Reworking a minibinder against a Dabb family protein

The starting design is a 65-residue minibinder with two strands followed by two helices, and it has no dependable modelled placement on its target, a Dabb family protein from Methylothermaceae. The structures and shifts in binding described here all come from computation, not from measurement.

Target, possibly one domain of the full protein: MKYWLLVSWLFFCGAAMAGDLERPGRVKHVVLIQLKNPEDLGRFMGLSKRLVKLPGVVRYSIGPTVPKEDERKEGFDVGVVVTLENRQALYDYLRHPRHQEIIEAMRPLVARIEVFDFVTH

Starting design: MIVRYEGYYFGFEYDKERGPVFLFDPKGLPPAEDMLAELPDDFTPEERAAVRRAFERRRRELEAR

Here is the predicted structure of the unmutated complex.
């Protein structure tokens, strides 16, 4: 039994009435990236566009850090949010041969990466 | 390639059912031709047309204010 599914249902475990409140949700795959060289932003985002049509991807969002921050030496340059159909779709996405190919191409450009996956309902 | 303008930022979003969608700062809009020229080669003519329509619609909305 996967515990995060239980946590999602327990969040609404009272006499929750709406069936959509108990429906297993989509998965958000959140990625924060700091580039080795800020000049690689365009190249990085070009590579990312090769991922957007992979099976199980509902929505793919990518953009630069909000520009109200002037100092970039200690922060992330790019944010990515991938919405996937479900947890199985996330697993299939991460191991997809195209995903592996693109991640290998991105790796030399990346100084720091943080990943955070969660379920929405 | 993503184009940045002073005081604005934007990225892109691809939706399985709607195709490409661009995220605009509500205060401004870059020229559509600049964005179209920087789309990767694997965007279809239909997807490029959708991007152009989104920019044109947004431009008209801003001009009407």
């Amino acid at each position: 039994m996967k515990y995060w599914l239980l946590v999602s249902w327990l969040f609404f475990c009272g006499a929750a009435m709406a069936g959509d409140l108990e429906r297993p949700g989509r998965v958000k795959h959140v990625v924060l990236i700091q580039l080795k060289n800020p000049e690689d932003l365009g190249r990085f985002m070009g590579l990312s566009k090769r991922l957007v049509k992979l099976p199980g991807v509902v929505r793919y969002s990518i953009g630069p850090t909000v520009p109200k921050e002037d100092e970039r030496k200690e922060g992330f340059d790019v944010g990515v949010v991938v919405t996937l159909e479900n947890r199985q779709a996330l697993y299939d996405y991460l191991r997809h041969p195209r995903h592996q190919e693109i991640i290998e191409a991105m790796r030399p450009l990346v100084a720091r990466i943080e990943v955070f996956d969660f379920v929405t309902h | 390639m993503i184009v940045r303008y002073e005081g604005y930022y934007f990225g892109f979003e691809y939706d399985k059912e709607r195709g490409p969608v661009f995220l605009f700062d509500p205060k401004g809009l870059p020229p559509a031709e600049d964005m179209l020229a920087e789309l990767p080669d694997d965007f279809t003519p239909e997807e490029r047309a959708a991007v152009r329509r989104a920019f044109e619609r947004r431009r008209r909305e801003l001009e009407a204010r």

Each candidate is made from the current lead, initially the starting design, and compared with it.

1. E13D vs. the current lead: predicted to bind more weakly. Aspartate keeps the negative charge on the binder's first strand but holds it one methylene closer to the backbone. Neither version settles on the target, so there is no particular contact to blame. E13 stays.

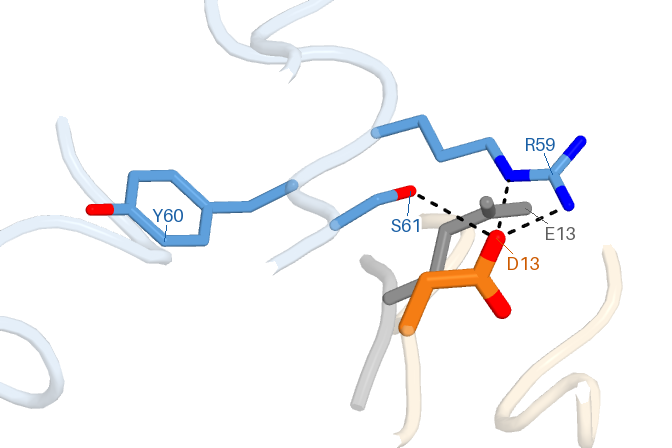
E13D near target R59, Y60 and S61, with the old side chain gray, the new one orange and target residues blue. The close-ups each come from a single predicted structure, whose polar contacts are dashed; the text follows the consensus of the predictions, so the two can differ.

2. From what the model says, E47V likely diminishes binding. It puts a β-branched hydrophobic residue, a relatively poor helix former, in place of a glutamate in the binder's second helix. That could be a cost, but with both placements uncertain, contacts offer no explanation. The change is dropped.

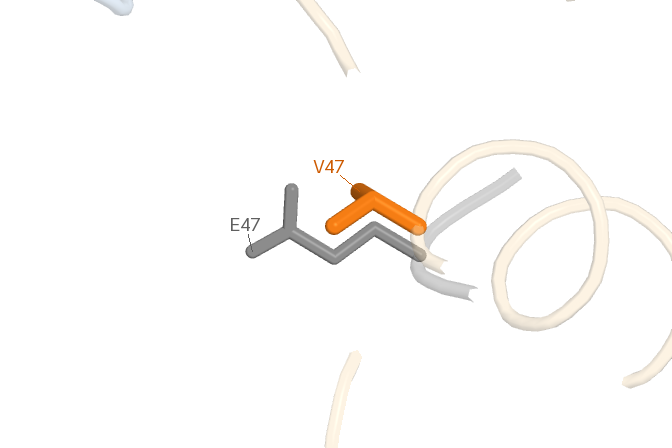
E47V, with no target residue close enough to draw.

3. What R4Y, F12W and D15N together do to predicted binding, relative to the current lead, is reduce it. The binder loses a positive charge in its N-terminal loop, while its first strand gains a larger ring and loses an acid. No clear docking emerges, and the three effects cannot be separated. None is kept.

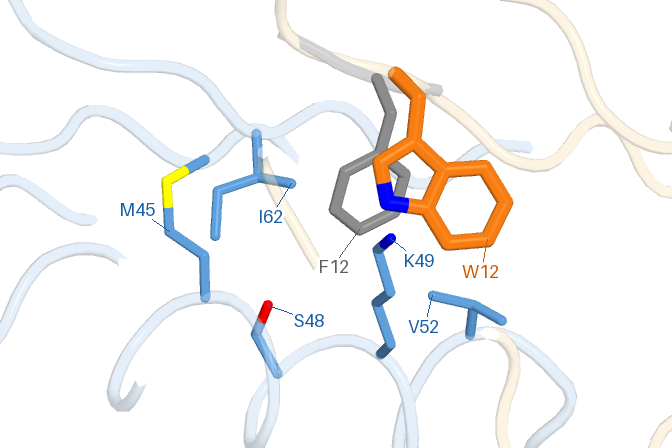
F12W with target M45, S48, K49, V52 and I62.

4. R4D vs. the current lead: about equivalent in the prediction. Reversing the charge at this loop position leaves the binder as unsettled as before. The charge there seems to matter little at this stage, and the starting design remains the lead.

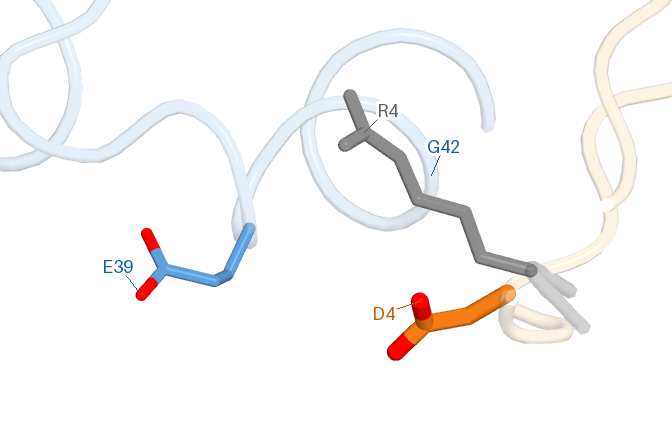
R4D near target E39 and G42.

5. The model suggests that E13R likely weakens binding. This charge reversal on the first strand again gives no trustworthy placement. Both a shorter acid and a long base now fare worse than glutamate here, though contacts cannot yet say why. E13 is retained.

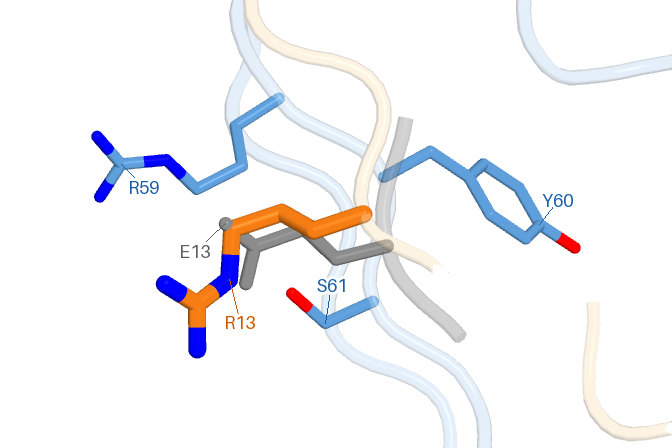
E13R with target R59, Y60 and S61.

6. What F43Y does to computed binding is reduce it. The only addition is a hydroxyl on a ring in the loop between the binder's helices. Burying a hydroxyl without a partner is costly, but neither complex is defined well enough to tell whether that happens. Phenylalanine stays.

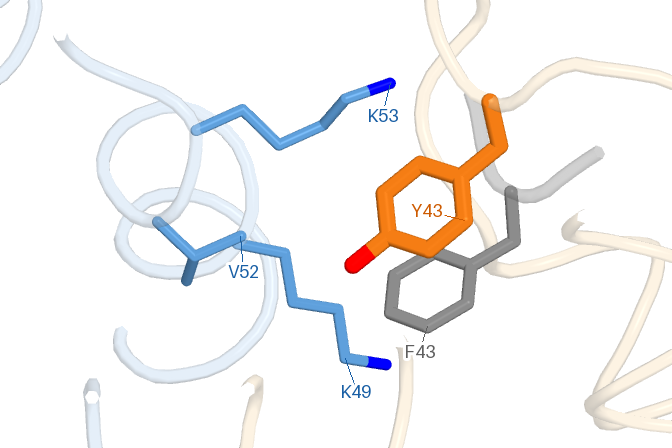
F43Y with target K49, V52 and K53.

7. A32F vs. the current lead: weaker, as modelled. A large aromatic group replaces a methyl in the binder's first helix. The extra hydrophobic surface brings no identifiable binding site, and the loss has no evident structural explanation. The change is set aside.

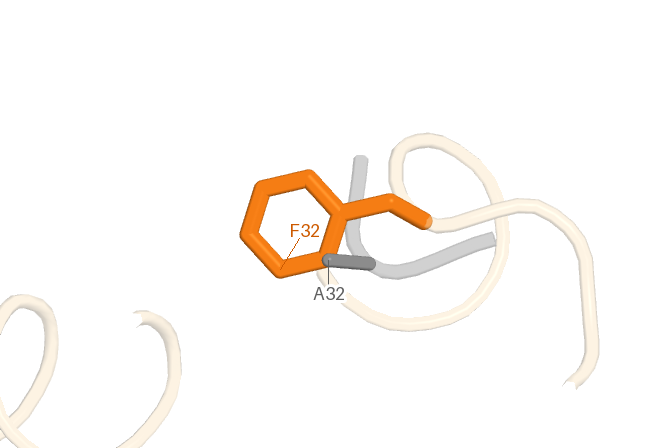
A32F, with no part of the target near enough to show.

8. According to the model, E47A likely diminishes binding, and the binder's position remains unresolved. Alanine suits a helix well, so helix propensity cannot account for both this result and valine's. Both remove the carboxylate, which makes the acid the more plausible thing being missed. E47 stays.

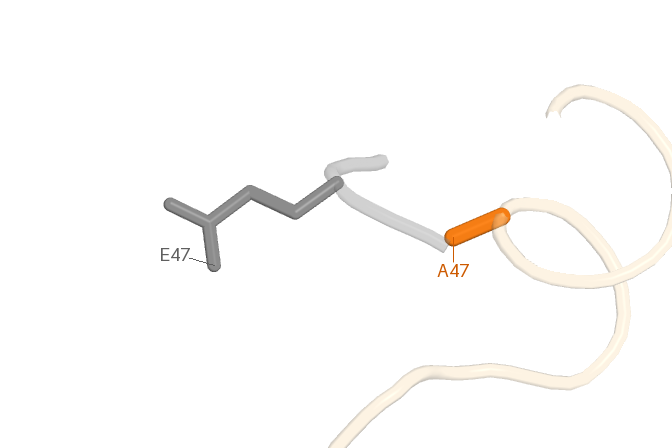
E47A, with no target residue within drawing range.

9. What L39T does to predicted binding, relative to the current lead, is improve it, and the binder now takes up a well-defined position. T39, in the loop after the first helix, rests against target G46 and hydrogen-bonds to target K49 through both its backbone and its side chain. Leucine has no hydroxyl to offer, so a small polar residue plausibly suits this spot beside a lysine better. In this arrangement the binder's first strand also lies along the target strand carrying R59 and S61. L39T is carried forward in the new lead.

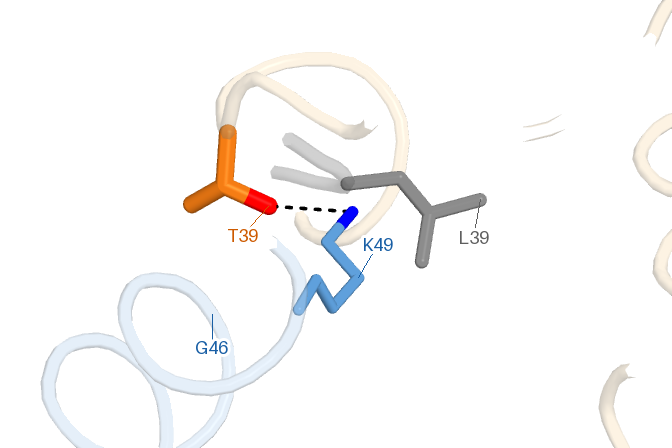
L39T with target G46 and K49.

10. F10D, E13Y and D42N vs. the current lead: predicted to be far weaker, with the defined placement gone. In the lead, binder F10 grazes target M45, G63 and P64. Binder E13 forms a salt bridge with target R59 and a hydrogen bond to S61, while binder D42 pairs with target R98 and bonds through its backbone to K53. The candidate thus removes two salt-bridging acids and brings a charge to a nonpolar patch. Any of these could hurt, and all three are discarded.

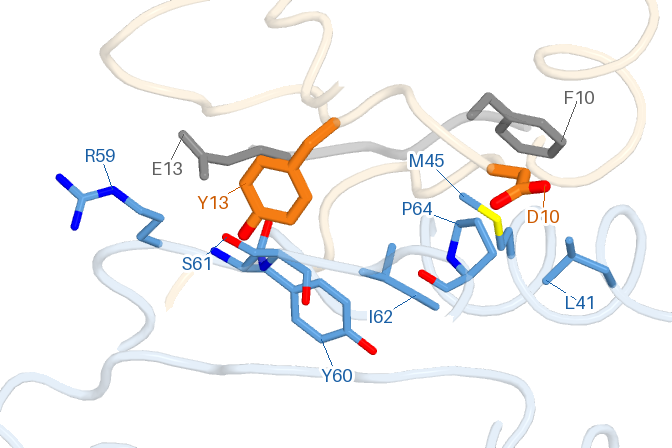
E13Y and F10D with target L41, M45, R59, Y60, S61, I62 and P64.

11. From what the model says, V3L, F10E and D41Q together likely diminish binding, and the docking becomes uncertain. Binder V3 has no consistent target contact in the lead, but binder D41 makes a salt bridge with target K49 that neutral glutamine cannot reproduce. Glutamate at position 10 again introduces an acid near target M45. These two are the natural suspects, though neither is tested alone. The lead is unchanged.

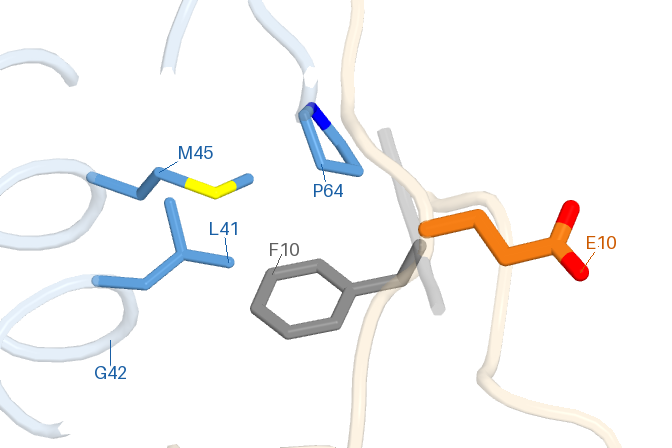
F10E with target L41, G42, M45 and P64.

12. What M1E, I2P and K16P do to modelled binding is reduce it sharply, leaving no reliable placement. The binder's first two residues make no lasting contact in the lead. Binder K16, however, lies against target V58, shares a backbone hydrogen bond with it and forms a salt bridge with target E85. Proline lacks both the charge and the amide hydrogen, and it restricts the backbone just past the strand. That is a plausible cause, although the N-terminal changes may contribute. None is adopted.

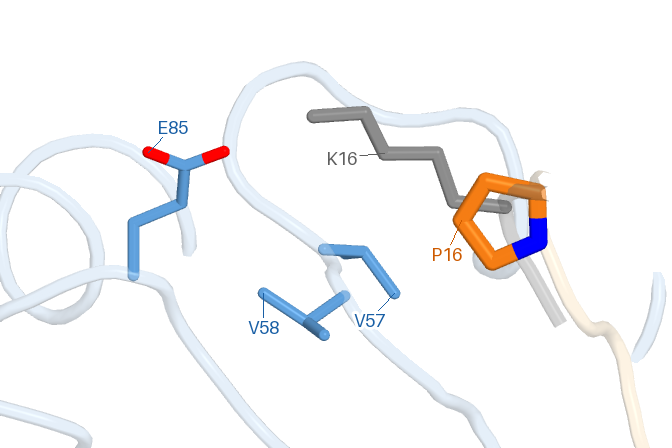
K16P with target V57, V58 and E85.

13. E13D vs. the current lead, which now carries T39: far weaker in the prediction. This time there is an interface to interpret. Binder E13 reaches both target R59 and S61, whereas with aspartate the complex loses its definition. Since the charge is the same, reach and geometry probably matter as well. Aspartate is also less comfortable in a strand. E13 is kept.

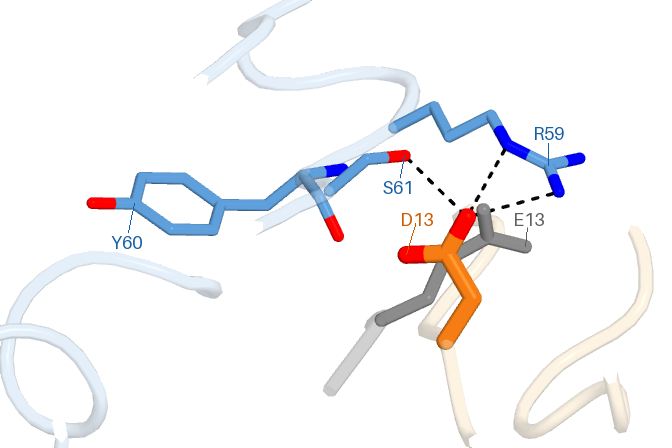
E13D beside target R59, Y60 and S61.

14. The model indicates that F10L likely weakens binding. The phenylalanine only brushes target M45, G63 and P64, yet with leucine the binder no longer docks convincingly. Perhaps the ring's reach or its support of the binder's fold matters in this arrangement, but such light contacts do not settle it. F10 stays in the lead.

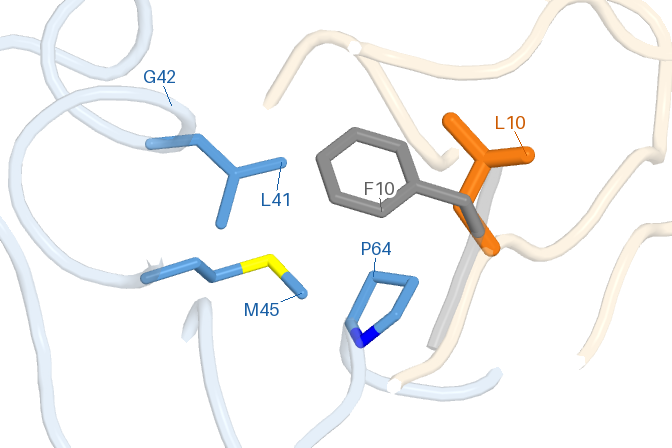
F10L with target L41, G42, M45 and P64.

15. What P31Q does to predicted binding is reduce it greatly, and the placement becomes unreliable. Binder P31 sits at the start of the first helix without any persistent target contact, so the interface does not explain the loss. Proline may help set the start of the helix in this design. The change is not taken up.

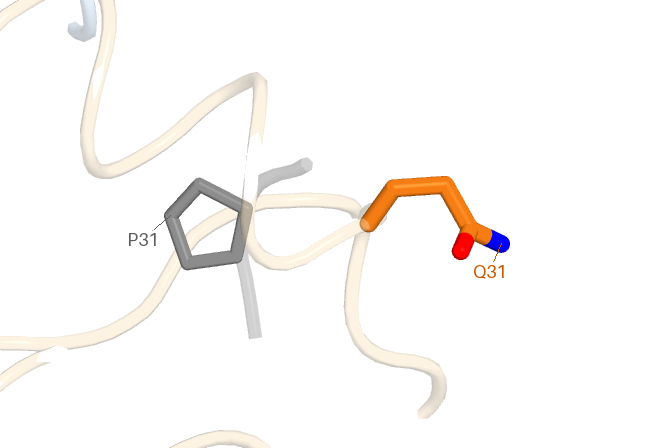
P31Q, with no target residue close enough to appear.

16. P20F, P31Q and P40D vs. the current lead: predicted to be stronger. On the second strand, F20 covers target K49 and V52, where proline made no regular contact. Binder Q31 hydrogen-bonds to the backbone of target G42. Binder D40 forms a salt bridge with target K49, replacing a proline that only skimmed G46, K49 and R50. The whole binder shifts, bringing its F10 against target L41 and its F12 against target S48 and Y60. It gives up the contacts of its Y9 with target P67 and its Y14 with target K53, along with the backbone bond from its K16 to target V58. Since P31Q alone is unfavorable, the gain appears to need one or both of its companions, but their shares are unknown. All three go into the new lead.

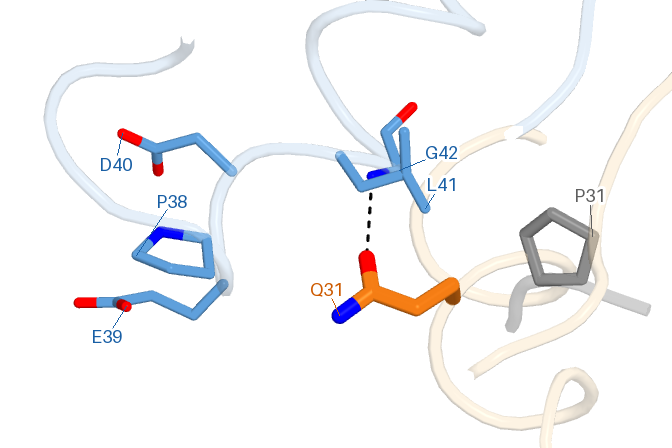
P31Q with target P38, E39, D40, L41 and G42.

17. From what the model says, F10L on this lead likely enhances binding. Leucine touches target L41 and M45, just as phenylalanine does. Elsewhere, binder Y8 gains contact with target L41, while binder F43 loses contact with target K49. This change is unfavorable in candidate 14, before the binder shifts. My reading is that, with position 10 now up against L41, a smaller side chain fits better and lets Y8 approach. L10 joins the lead.

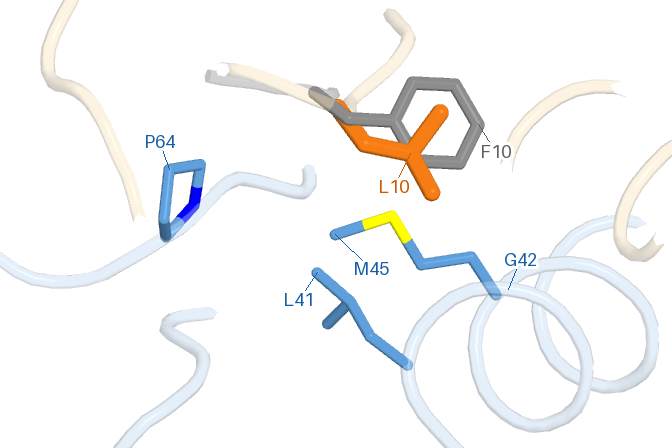
F10L beside target L41, G42, M45 and P64.

18. What Y5S, Y14M and R18D do to computed binding is reduce it substantially. Serine loses the contact that binder Y5 makes with target P64. M14 preserves the tyrosine's contact with target V52 and its backbone bond to target Y60. D18 removes a positive charge close to target R59 but finds no steady partner. Binder Y8 also leaves target L41, and binder D42 no longer rests on target R98. New contacts from binder F12 to target M45, and from binder E13 to target R59 and S61, evidently do not compensate. Losing two aromatic rings may be the cost, but no single change can be blamed. The lead stands.

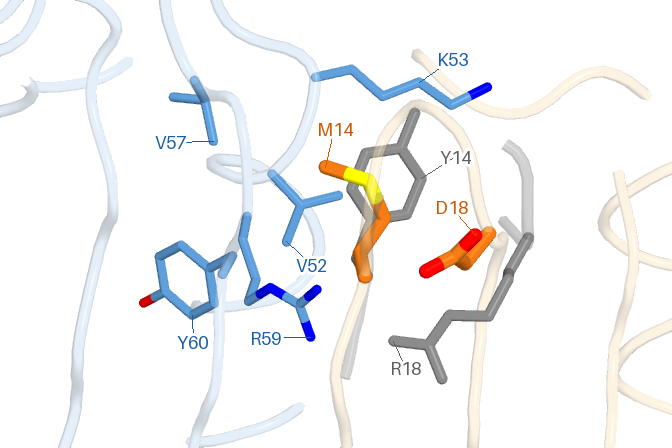
Y14M and R18D with target V52, K53, V57, R59 and Y60.

19. E38I vs. the current lead: far weaker, as modelled, with no dependable docking. Binder E38 lies over target G46 and L47, and its backbone hydrogen-bonds to target K49. Isoleucine could in principle keep that bond, but its branched side chain may fit poorly against the helix or disturb the loop. It also removes an acid from a basic neighborhood. E38 is retained.

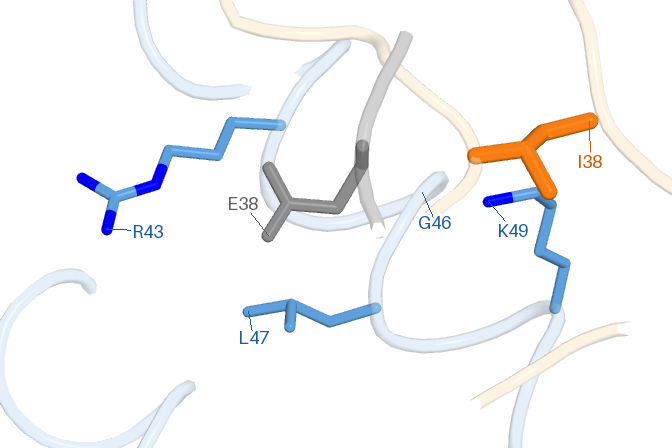
E38I with target R43, G46, L47 and K49.

The best design overall is candidate 17, carrying F10L, P20F, P31Q, L39T and P40D. It is predicted to bind far better than the starting design, with a confidently modelled interface.

Final design: MIVRYEGYYLGFEYDKERGFVFLFDPKGLPQAEDMLAETDDDFTPEERAAVRRAFERRRRELEAR

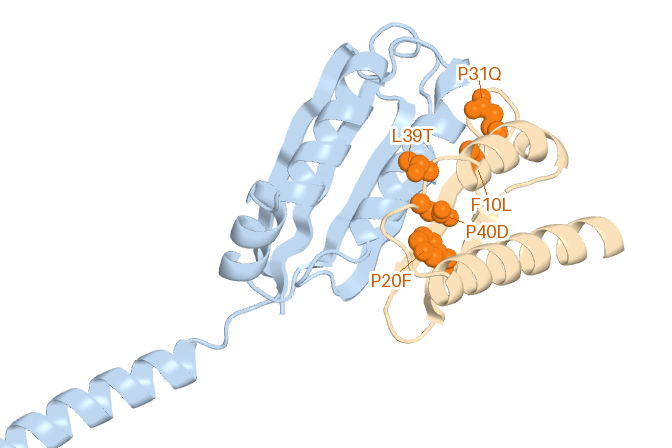
The whole final complex, with the target pale blue, the binder pale orange and side chains that differ from the start as orange spheres.

For this target, the predictions favor a binder that pairs with a strand and covers the neighboring helix. Binder F12 and Y14 make backbone hydrogen bonds with target I62 and Y60. Large nonpolar side chains fill the space alongside: binder F12 meets target S48, K49, V52, Y60 and I62, while binder Y14 and F20 share target V52. Binder Y8 and L10 cover target L41, and binder Y5 and Y9 cover target P64. Position 10 favors leucine in the final arrangement, though phenylalanine does better in the earlier one.

Along the target helix, binder Q31 bonds to the backbone of L41 and G42, and binder M35 lies over G42, M45 and G46. The backbones of binder M35 and E38 engage target K49. Threonine at binder position 39 is favored over leucine, although neither it nor binder D40 keeps a clear target contact in the final model.

The surrounding basic residues are best met with acids: binder D15 pairs with target R59, binder D42 with target R50 and R98, and binder E47 with target K53. Glutamate is also the preferred residue at binder position 13, beside target S61.

The predictions argue against shortening or reversing E13, removing the acid at 47 and putting isoleucine at 38. More tentatively, since these come from combined changes, they disfavor acids at binder position 10, proline at 16 and giving up the tyrosines at 5 and 14. Both F10L and P31Q fare differently in different company, so a side chain is best judged together with its neighbors and the way the binder sits.